# Mutating a minibinder against a DjlA N-terminal domain-containing protein

The starting design is a 70-residue minibinder that lays two helices against a largely helical target, a co-chaperone DjlA N-terminal domain-containing protein from the FCB group.

Target sequence: MNRDEGTRKQASPVELAALLADAVCVPGIGEKEAVGQLAAALQVQEEAISEELLYLRAFAIDFAVLMSLGDSPEKDQILSRYYEHWERIDGEAEGTLAILEQRLRDYAAIVGDVEPGHGGLARQLGIALAARCGVDAGPEAGELMIFGARLFAALFDEVSGLLTEVEIVLLEEQ

Starting binder: MSERQREFLALALRMHVALGLLQSDPDLDDPDERREFREYLREAFKNFLRRNYGVDDEDEQDELFDEFYP

A model of the two together, with the target as the first chain:
């Protein structure tokens, strides 16, 4: 395995948490346009969709870190610093952290209910995203579900890949 | 900036690229879409450098971006 051959890509939990927070907070170039089109088609506010996508990205990252690192000091240090960035977000929109905590619980419950070894986790999370956006039935509801499912799956894969490419250098307690 | 930090910045830019492609699906054979995508990445990376590495000089930011995304 390349990551074990001399530890060529070292990273601290501070550096990793900063990068992961960007993945949550900085929407991609096409997200604004895609959200605008979905919002118009579904007759919902763009901000409602963008806010729920923010929480889904946050969960995808949290879950990917947990699945990659397990119950470990590395996971603890990364996620502790990662959630410090969320305090900055909460300062910009009061109450966001409380909503995030509720969404993390909601998405985690879905993970616990999905049968292992079969597809559908990303699909179930996409369905939950659409429900949180208040989306009624219609063809455009399916597009939002698929958008969420793809976002979750791909972000999970990118974070998992990142964590296989680095040697995590734990912070000293002193 | 240390060699280790530069290696991490290259990895960080790769993640920004992957996220950008995920969320936008640009036609990178189209010069206008390629330029727009590059400028999006430039701004995201410059903000990351400023916020997390204290690189405040815009010329230095642009030089680093051009090095990692030629």
């Amino acid at each position: 395995m390349n990551r074990d051959e001399g530890t060529r890509k070292q990273a601290s939990p501070v550096e990793l948490a900063a990068l992961l927070a960007d993945a949550v907070c900085v929407p991609g170039i096409g997200e604004k346009e895609a959200v605008g089109q979905l919002a118009a088609a579904l007759q919902v506010q763009e901000e409602a969709i963008s806010e729920e996508l923010l929480y889904l990205r946050a969960f995808a990252i949290d879950f990917a870190v947990l699945m990659s690192l397990g119950d470990s000091p590395e996971k603890d240090q990364i996620l502790s610093r990662y959630y410090e960035h969320w305090e900055r977000i909460d300062g910009e929109a009061e109450g966001t952290l409380a909503i995030l905590e509720q969404r993390l619980r909601d998405y985690a419950a879905i993970v616990g209910d999905v049968e292992p070894g079969h597809g559908g986790l990303a699909r179930q999370l996409g369905i939950a995203l659409a429900a949180r956006c208040g989306v009624d039935a219609g063809p455009e509801a399916g597009e939002l579900m698929i958008f969420g499912a793809r976002l979750f799956a791909a972000l999970f894969d990118e974070v998992s890949g990142l964590l296989t490419e680095v040697e995590i250098v734990l912070l000293e307690e002193q | 900036m240390s060699e280790r930090q530069r290696e991490f910045l290259a990895l960080a830019l790769r993640m920004h690229v992957a996220l950008g492609l995920l969320q936008s699906d640009p036609d990178l054979d189209d010069p206008d879409e390629r330029r727009e995508f590059r400028e999006y990445l430039r701004e995201a990376f410059k903000n990351f450098l400023r916020r997390n590495y204290g690189v405040d000089d815009e010329d230095e930011q642009d030089e680093l971006f051009d090095e990692f995304y030629p």

The binder's first helix runs from the target's Gln10 and Glu15, across its Leu19, to its Ala154, and also touches its Leu162 and Glu165. The second helix meets the target's Ala18 and Asp22 and the loop from Pro27 to Ile29.

Nothing here is measured in a lab: every structure and every effect is a computer prediction. Each step mutates the template, meaning the best design so far, and is compared with it. Mutated positions always belong to the binder.

## Step 1: F8D, L11F and R51K

Phe8 packs against the target's Ala11, Glu15, Leu16 and Leu19, Leu11 touches its Leu162, and Arg51 forms a salt bridge with its Asp22. With F8D, L11F and R51K, binding is expected to decrease sharply.

No reliable pose emerges, and the template stays. A carboxylate in a mostly nonpolar patch, beside the target's Glu15, is a plausible cause, though the other mutations may contribute.

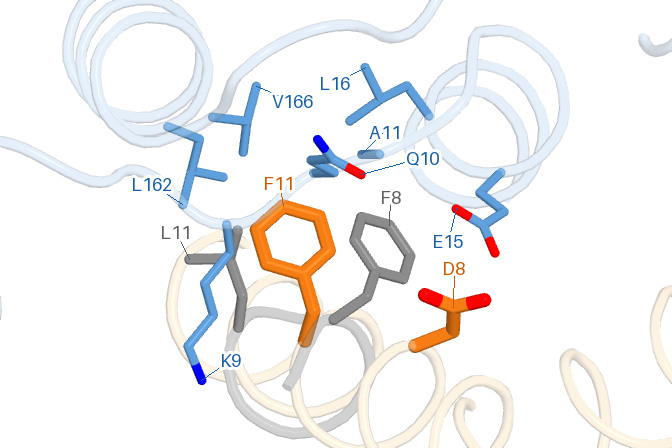
L11F and F8D near target Glu15, Leu16 and Leu162, with old side chains gray, new ones orange and target residues blue. Here and below, any dashes link polar atoms that lie close in one sampled model; some don't hold up in repeat predictions, and the text doesn't count them.

## Step 2: A18N and F48L

Ala18 rests on the target's Glu158, while Phe48 covers its Ala18, Leu19 and Asp22. The binder is changed by A18N and F48L, and the predicted result is stronger binding.

Asn18 hydrogen-bonds to the target's Glu158, which a methyl side chain cannot do. Leu48 keeps the nonpolar contacts but leaves the target's Asp22, as does the binder's His16. The new hydrogen bond may explain the gain, though neither mutation is tested alone. Both enter the template.

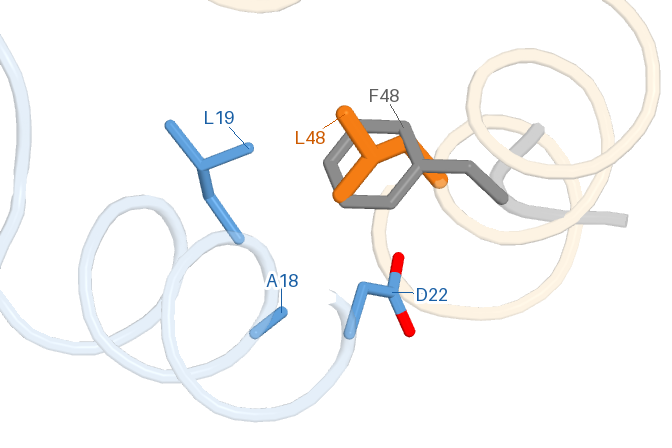
F48L beside target Ala18, Leu19 and Asp22.

## Step 3: R4D and N18L

Arg4 touches the target's Gln10 and pairs with its Glu15, and Asn18 bonds to its Glu158. With R4D and N18L introduced, predicted affinity falls steeply.

The variant has no dependable pose and is dropped. Aspartate would face a like charge, and leucine cannot donate a hydrogen bond, so either could be costly.

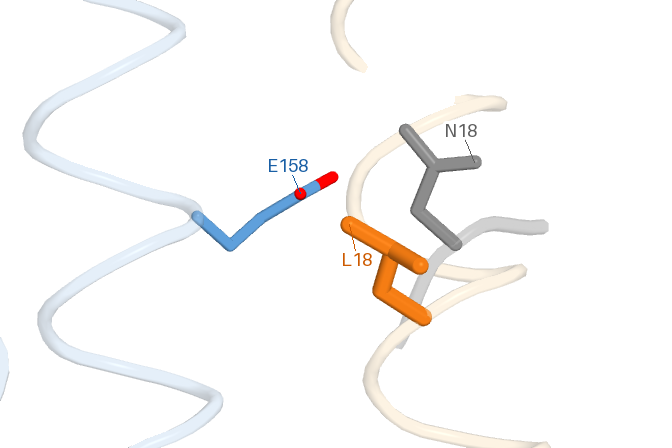
N18L beside target Glu158.

## Step 4: R4F and L22M

Arg4 bridges to the target's Glu15. Leu22 packs on its Ala154 and Glu158, with a backbone hydrogen bond to its Arg150. Once R4F and L22M are made, binding is expected to weaken greatly.

The binder finds no convincing placement, so the template stands. Losing the positive charge at position 4 is a feature shared with step 3.

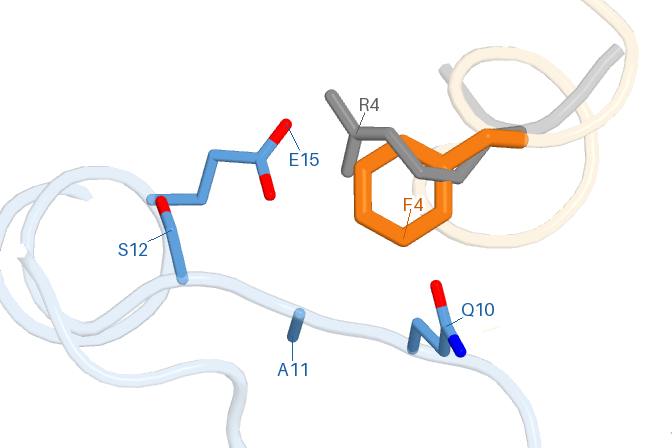
R4F near target Gln10 and Glu15.

## Step 5: F8D and Y40L

Phe8 fills the patch around the target's Leu16 and Leu19, and Tyr40 lies on its Gly28 and Ile29. F8D and Y40L bring a severe impairment of predicted binding.

With no trustworthy pose, neither is kept. Each helix gives up an aromatic ring, probably sacrificing packing at two separate sites.

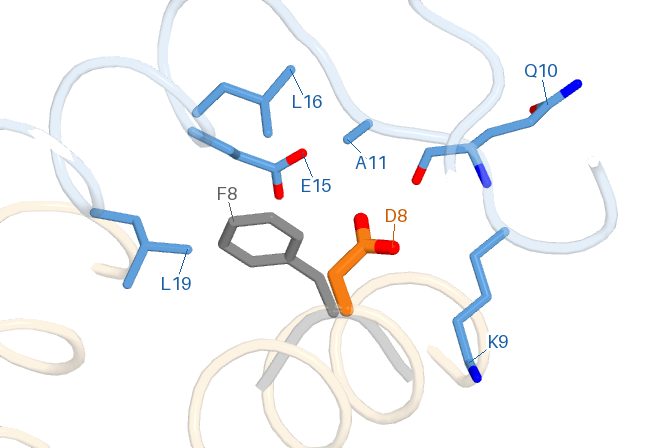
F8D, laid onto the template's pose, near target Ala11, Glu15, Leu16 and Leu19.

## Step 6: A12E and S24I

Ala12 sits against the target's Leu19, and Ser24 against its Ile29. With A12E and S24I introduced, modelled affinity drops a long way.

The pose is uncertain and the template is retained. Glutamate may be too large for the space that alanine occupies, although Ile24 could also be responsible.

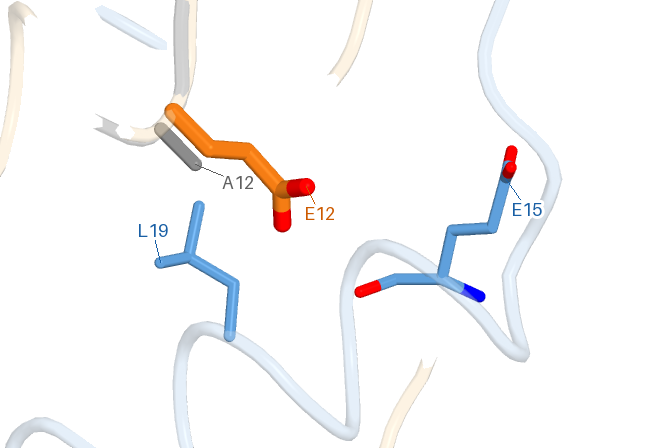
A12E, laid onto the template's pose, near target Glu15 and Leu19.

## Step 7: A44I and L48F

Ala44 only grazes the target's Asp22, and Leu48 packs on its Ala18 and Leu19. With A44I and L48F, binding is expected to increase.

Ile44 reaches the target's Val26, and the restored Phe48 covers its Leu19 and Asp22. The binder's Tyr40 gains hydrogen bonds to the backbone of target Pro27 and Ile29, while its Tyr53 loses one to target Glu15. The bulkier pair may seat the second helix more snugly. Both are carried forward.

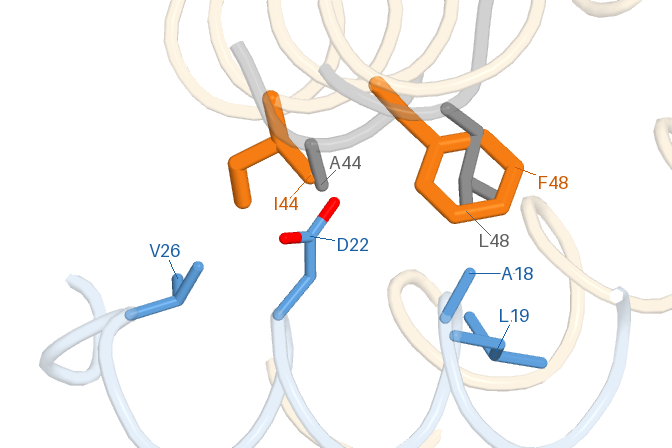
L48F and A44I with target Ala18, Leu19, Asp22 and Val26.

## Step 8: F8D and F48Y

Phe8 and Phe48 both touch the target's Leu19, one from each helix. The binder is changed by F8D and F48Y, and a large loss of binding is predicted.

No clear pose forms, and the variant is set aside. Asp8 has accompanied such a loss with different partners, so it is the likelier cause, and the effect of tyrosine's hydroxyl remains unknown.

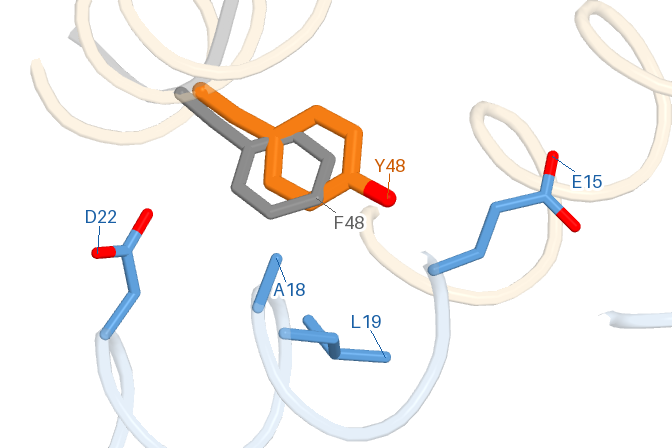
F48Y, laid onto the template's pose, near target Ala18, Leu19 and Asp22.

## Step 9: A12I and M15L

Ala12 and Met15 both pack on the target's Leu19. With A12I and M15L introduced, predicted affinity falls sharply.

The placement is unreliable, so the template holds. Both newcomers are hydrophobic, which suggests a problem of shape: branched side chains may not fit where a methyl group and a flexible methionine do.

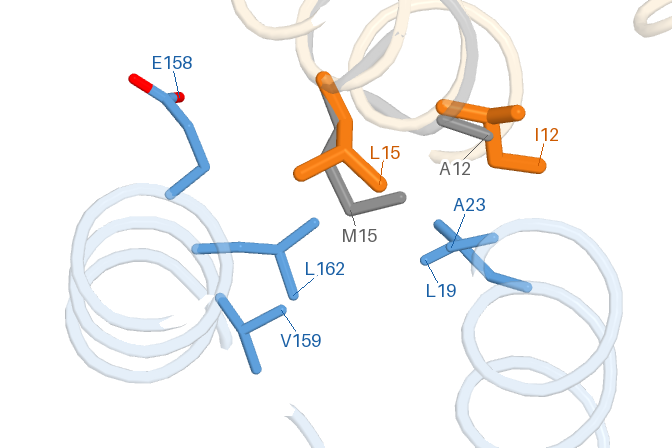
M15L and A12I near target Leu19, Val159 and Leu162.

## Step 10: F8I, R14K and S24F

Phe8 spans the target's Ala11, Glu15, Leu16 and Leu19, Arg14 pairs with its Glu165, and Ser24 touches its Ile29. Once F8I, R14K and S24F are made, binding is expected to decrease greatly.

The variant lacks a credible pose and is discarded. Isoleucine may not replace the ring's broad surface, or Phe24 may crowd the target's loop.

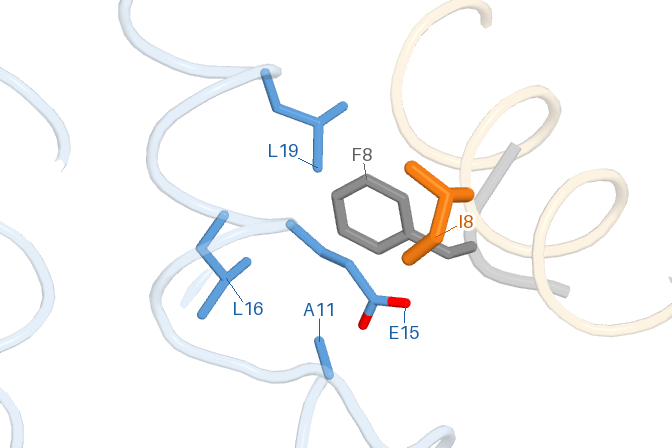
F8I among target Ala11, Glu15, Leu16 and Leu19.

## Step 11: R4T and L19M

Arg4 contacts the target's Gln10 and Glu15, and the binder's Leu19 packs on the target's Ala154, Leu155 and Glu158. R4T and L19M lead to a major impairment of predicted binding.

Met19 keeps leucine's partners, and Thr4 still touches the target's Gln10, but the salt bridge to its Glu15 is gone. That points toward the missing charge without proving it. The template is unchanged.

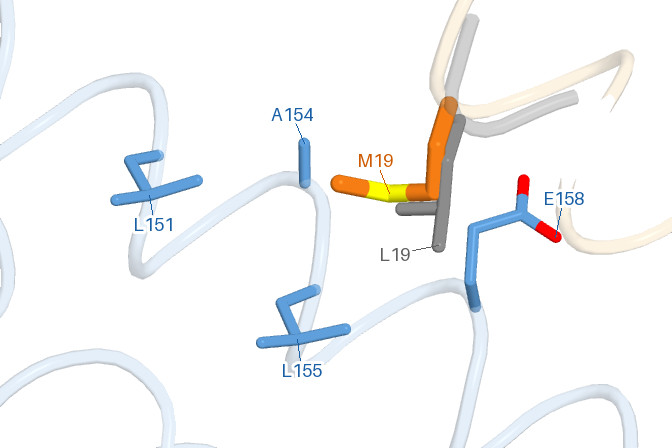
L19M beside target Leu151, Ala154, Leu155 and Glu158.

## Step 12: R4N, M15G and N52H

Arg4 pairs with the target's Glu15, Met15 touches its Leu19, and Asn52 touches its Ala18. With R4N, M15G and N52H introduced, modelled affinity falls far below the template's.

No firm pose appears, and none of the mutations is kept. Besides the lost charge, glycine removes a packing side chain and may loosen the first helix.

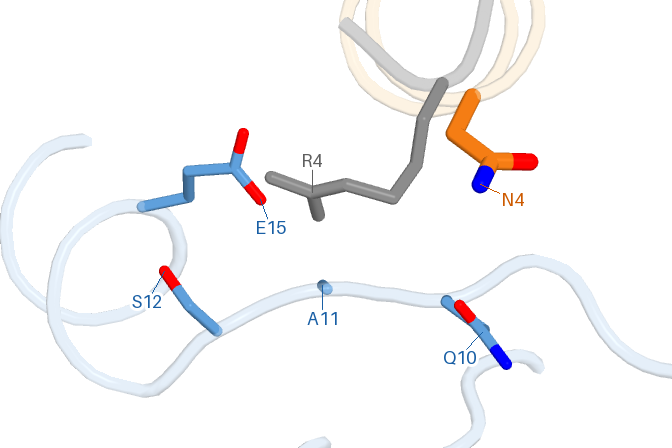
R4N near target Gln10 and Glu15.

## Step 13: E7D, H16M and D25G

Glu7 packs on the target's Lys9 and His16 on its Ala23, while Asp25, in a loop, has no lasting target contact. With E7D, H16M and D25G, binding is expected to increase.

Asp7 forms a salt bridge with the target's Lys9, Met16 stays on its Ala23, and Gly25 remains out of contact. The binder's Met15 now also reaches the target's Val24, Val159 and Leu162. Methionine plausibly suits this nonpolar neighborhood better than histidine, but the credit cannot be divided. All three join the template.

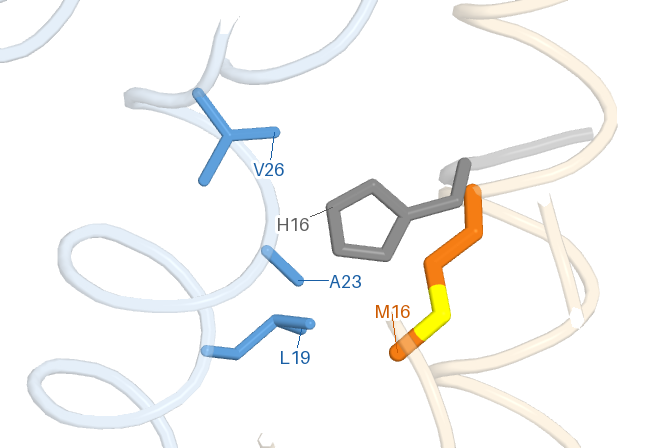
H16M near target Leu19, Ala23 and Val26.

## Step 14: L21R, L22F and Y53F

Leu21 has no steady partner, Leu22 meets the target's Arg150, Ala154 and Glu158, and Tyr53 just brushes its Glu15. The binder is changed by L21R, L22F and Y53F, with essentially no net effect on predicted binding.

Phe22 packs on the target's Arg150, Leu151 and Ala154, while Arg21 and Phe53 make no stable contact. The binder's Asp7 loses its salt bridge and its Met15 loses some packing, but new hydrogen bonds form to the backbone of target Ile29 and Phe147. Gains and losses may cancel. The template stays.

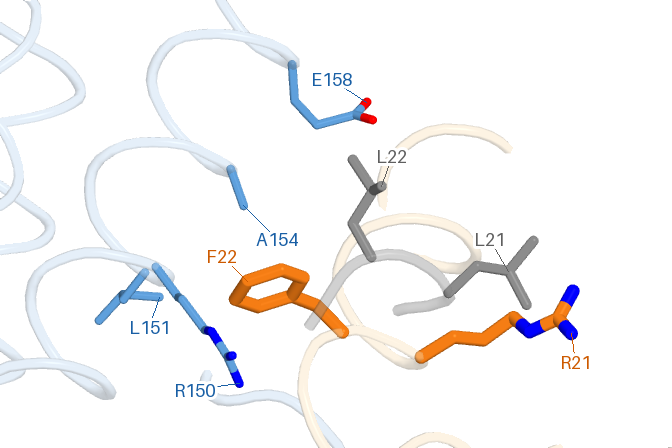
L22F and L21R near target Arg150, Leu151, Ala154 and Glu158.

## Step 15: A12L, R14S and L19F

Ala12 touches the target's Leu19, Arg14 pairs with its Glu165, and the binder's Leu19 packs on the target's Val24, Leu155 and Glu158. With A12L, R14S and L19F introduced, predicted affinity falls steeply.

Leu12 keeps its contact, but Ser14 loses the salt bridge and Phe19 retains only the target's Leu155. The missing charge and poorer fit could both matter. The variant is dropped.

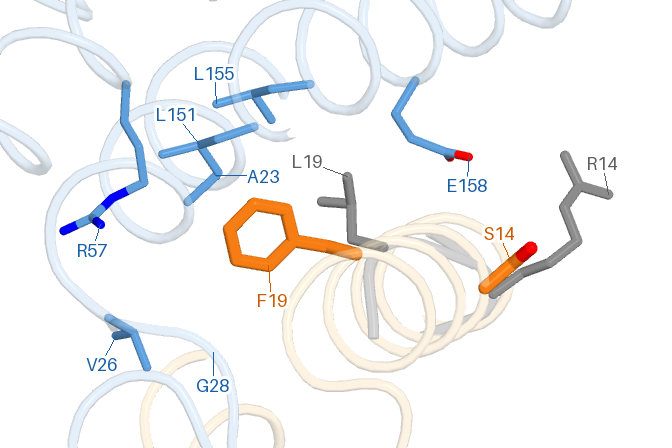
L19F and R14S, with target Ala23, Leu151, Leu155 and Glu158 among the residues drawn.

## Step 16: R4F, A12V and N52E

Arg4 bonds to the target's Gln10 backbone and its Glu15, Ala12 touches its Leu19, and Asn52 packs on its Ala18 and hydrogen-bonds to its Asp22. Once R4F, A12V and N52E are made, binding is expected to weaken greatly.

No reliable pose emerges, and the template stands. The variant removes a salt bridge, enlarges position 12 and would put an acid beside the target's Asp22, any of which might be enough.

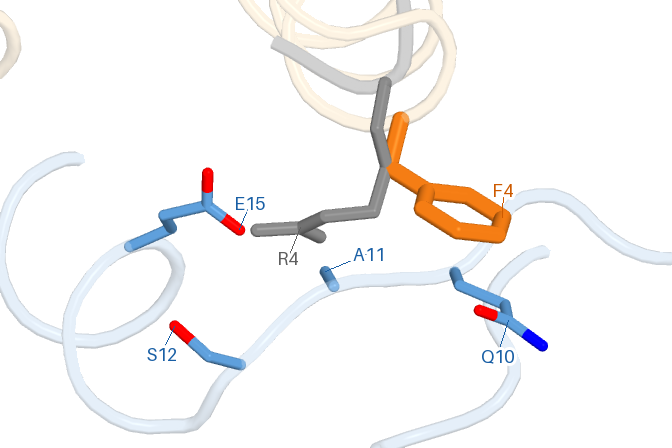
R4F beside target Gln10, Ala11, Ser12 and Glu15.

## The final design

The best design is the template from step 13, carrying E7D, H16M, A18N, D25G and A44I. It has a confidently modelled interface and is predicted to bind far better than the start.

Final binder: MSERQRDFLALALRMMVNLGLLQSGPDLDDPDERREFREYLREIFKNFLRRNYGVDDEDEQDELFDEFYP

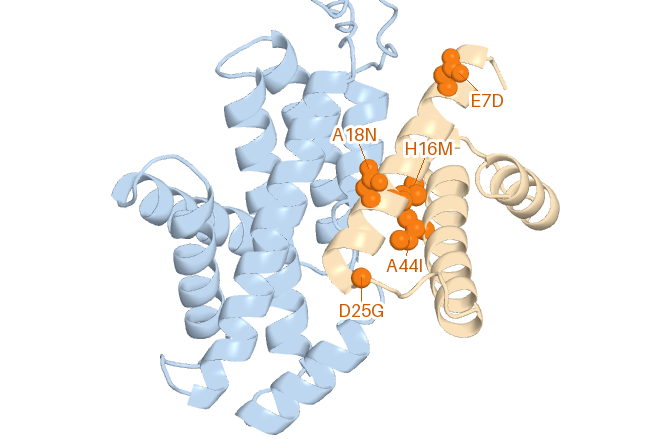
The whole final complex, with the target pale blue, the binder pale orange and side chains that differ from the start as orange spheres.

## What this target wants

The predictions favor a nonpolar core around the target's Leu19, Ala23 and Val24. The binder supplies it with aromatic Phe8 and Phe48, small Ala12, flexible Met15 and Met16, and aliphatic Leu19 and Ile44. Its Tyr40 both packs on and hydrogen-bonds to the target's Pro27 to Ile29 loop.

Around that core, they favor complementary polar groups: binder Arg4, Arg14 and Arg51 opposite target Glu15, Glu165 and Asp22, respectively. Binder Asp7 faces target Lys9, and binder Asn18 and Asn52 meet target Glu158 and Asp22. Binder positions 21, 22 and 53 appear more tolerant.

The predictions argue against replacing the binder's Arg4 or Phe8, enlarging its Ala12, or putting bulk at its Ser24. Because every mutation comes with others, these are recurring patterns rather than isolated effects.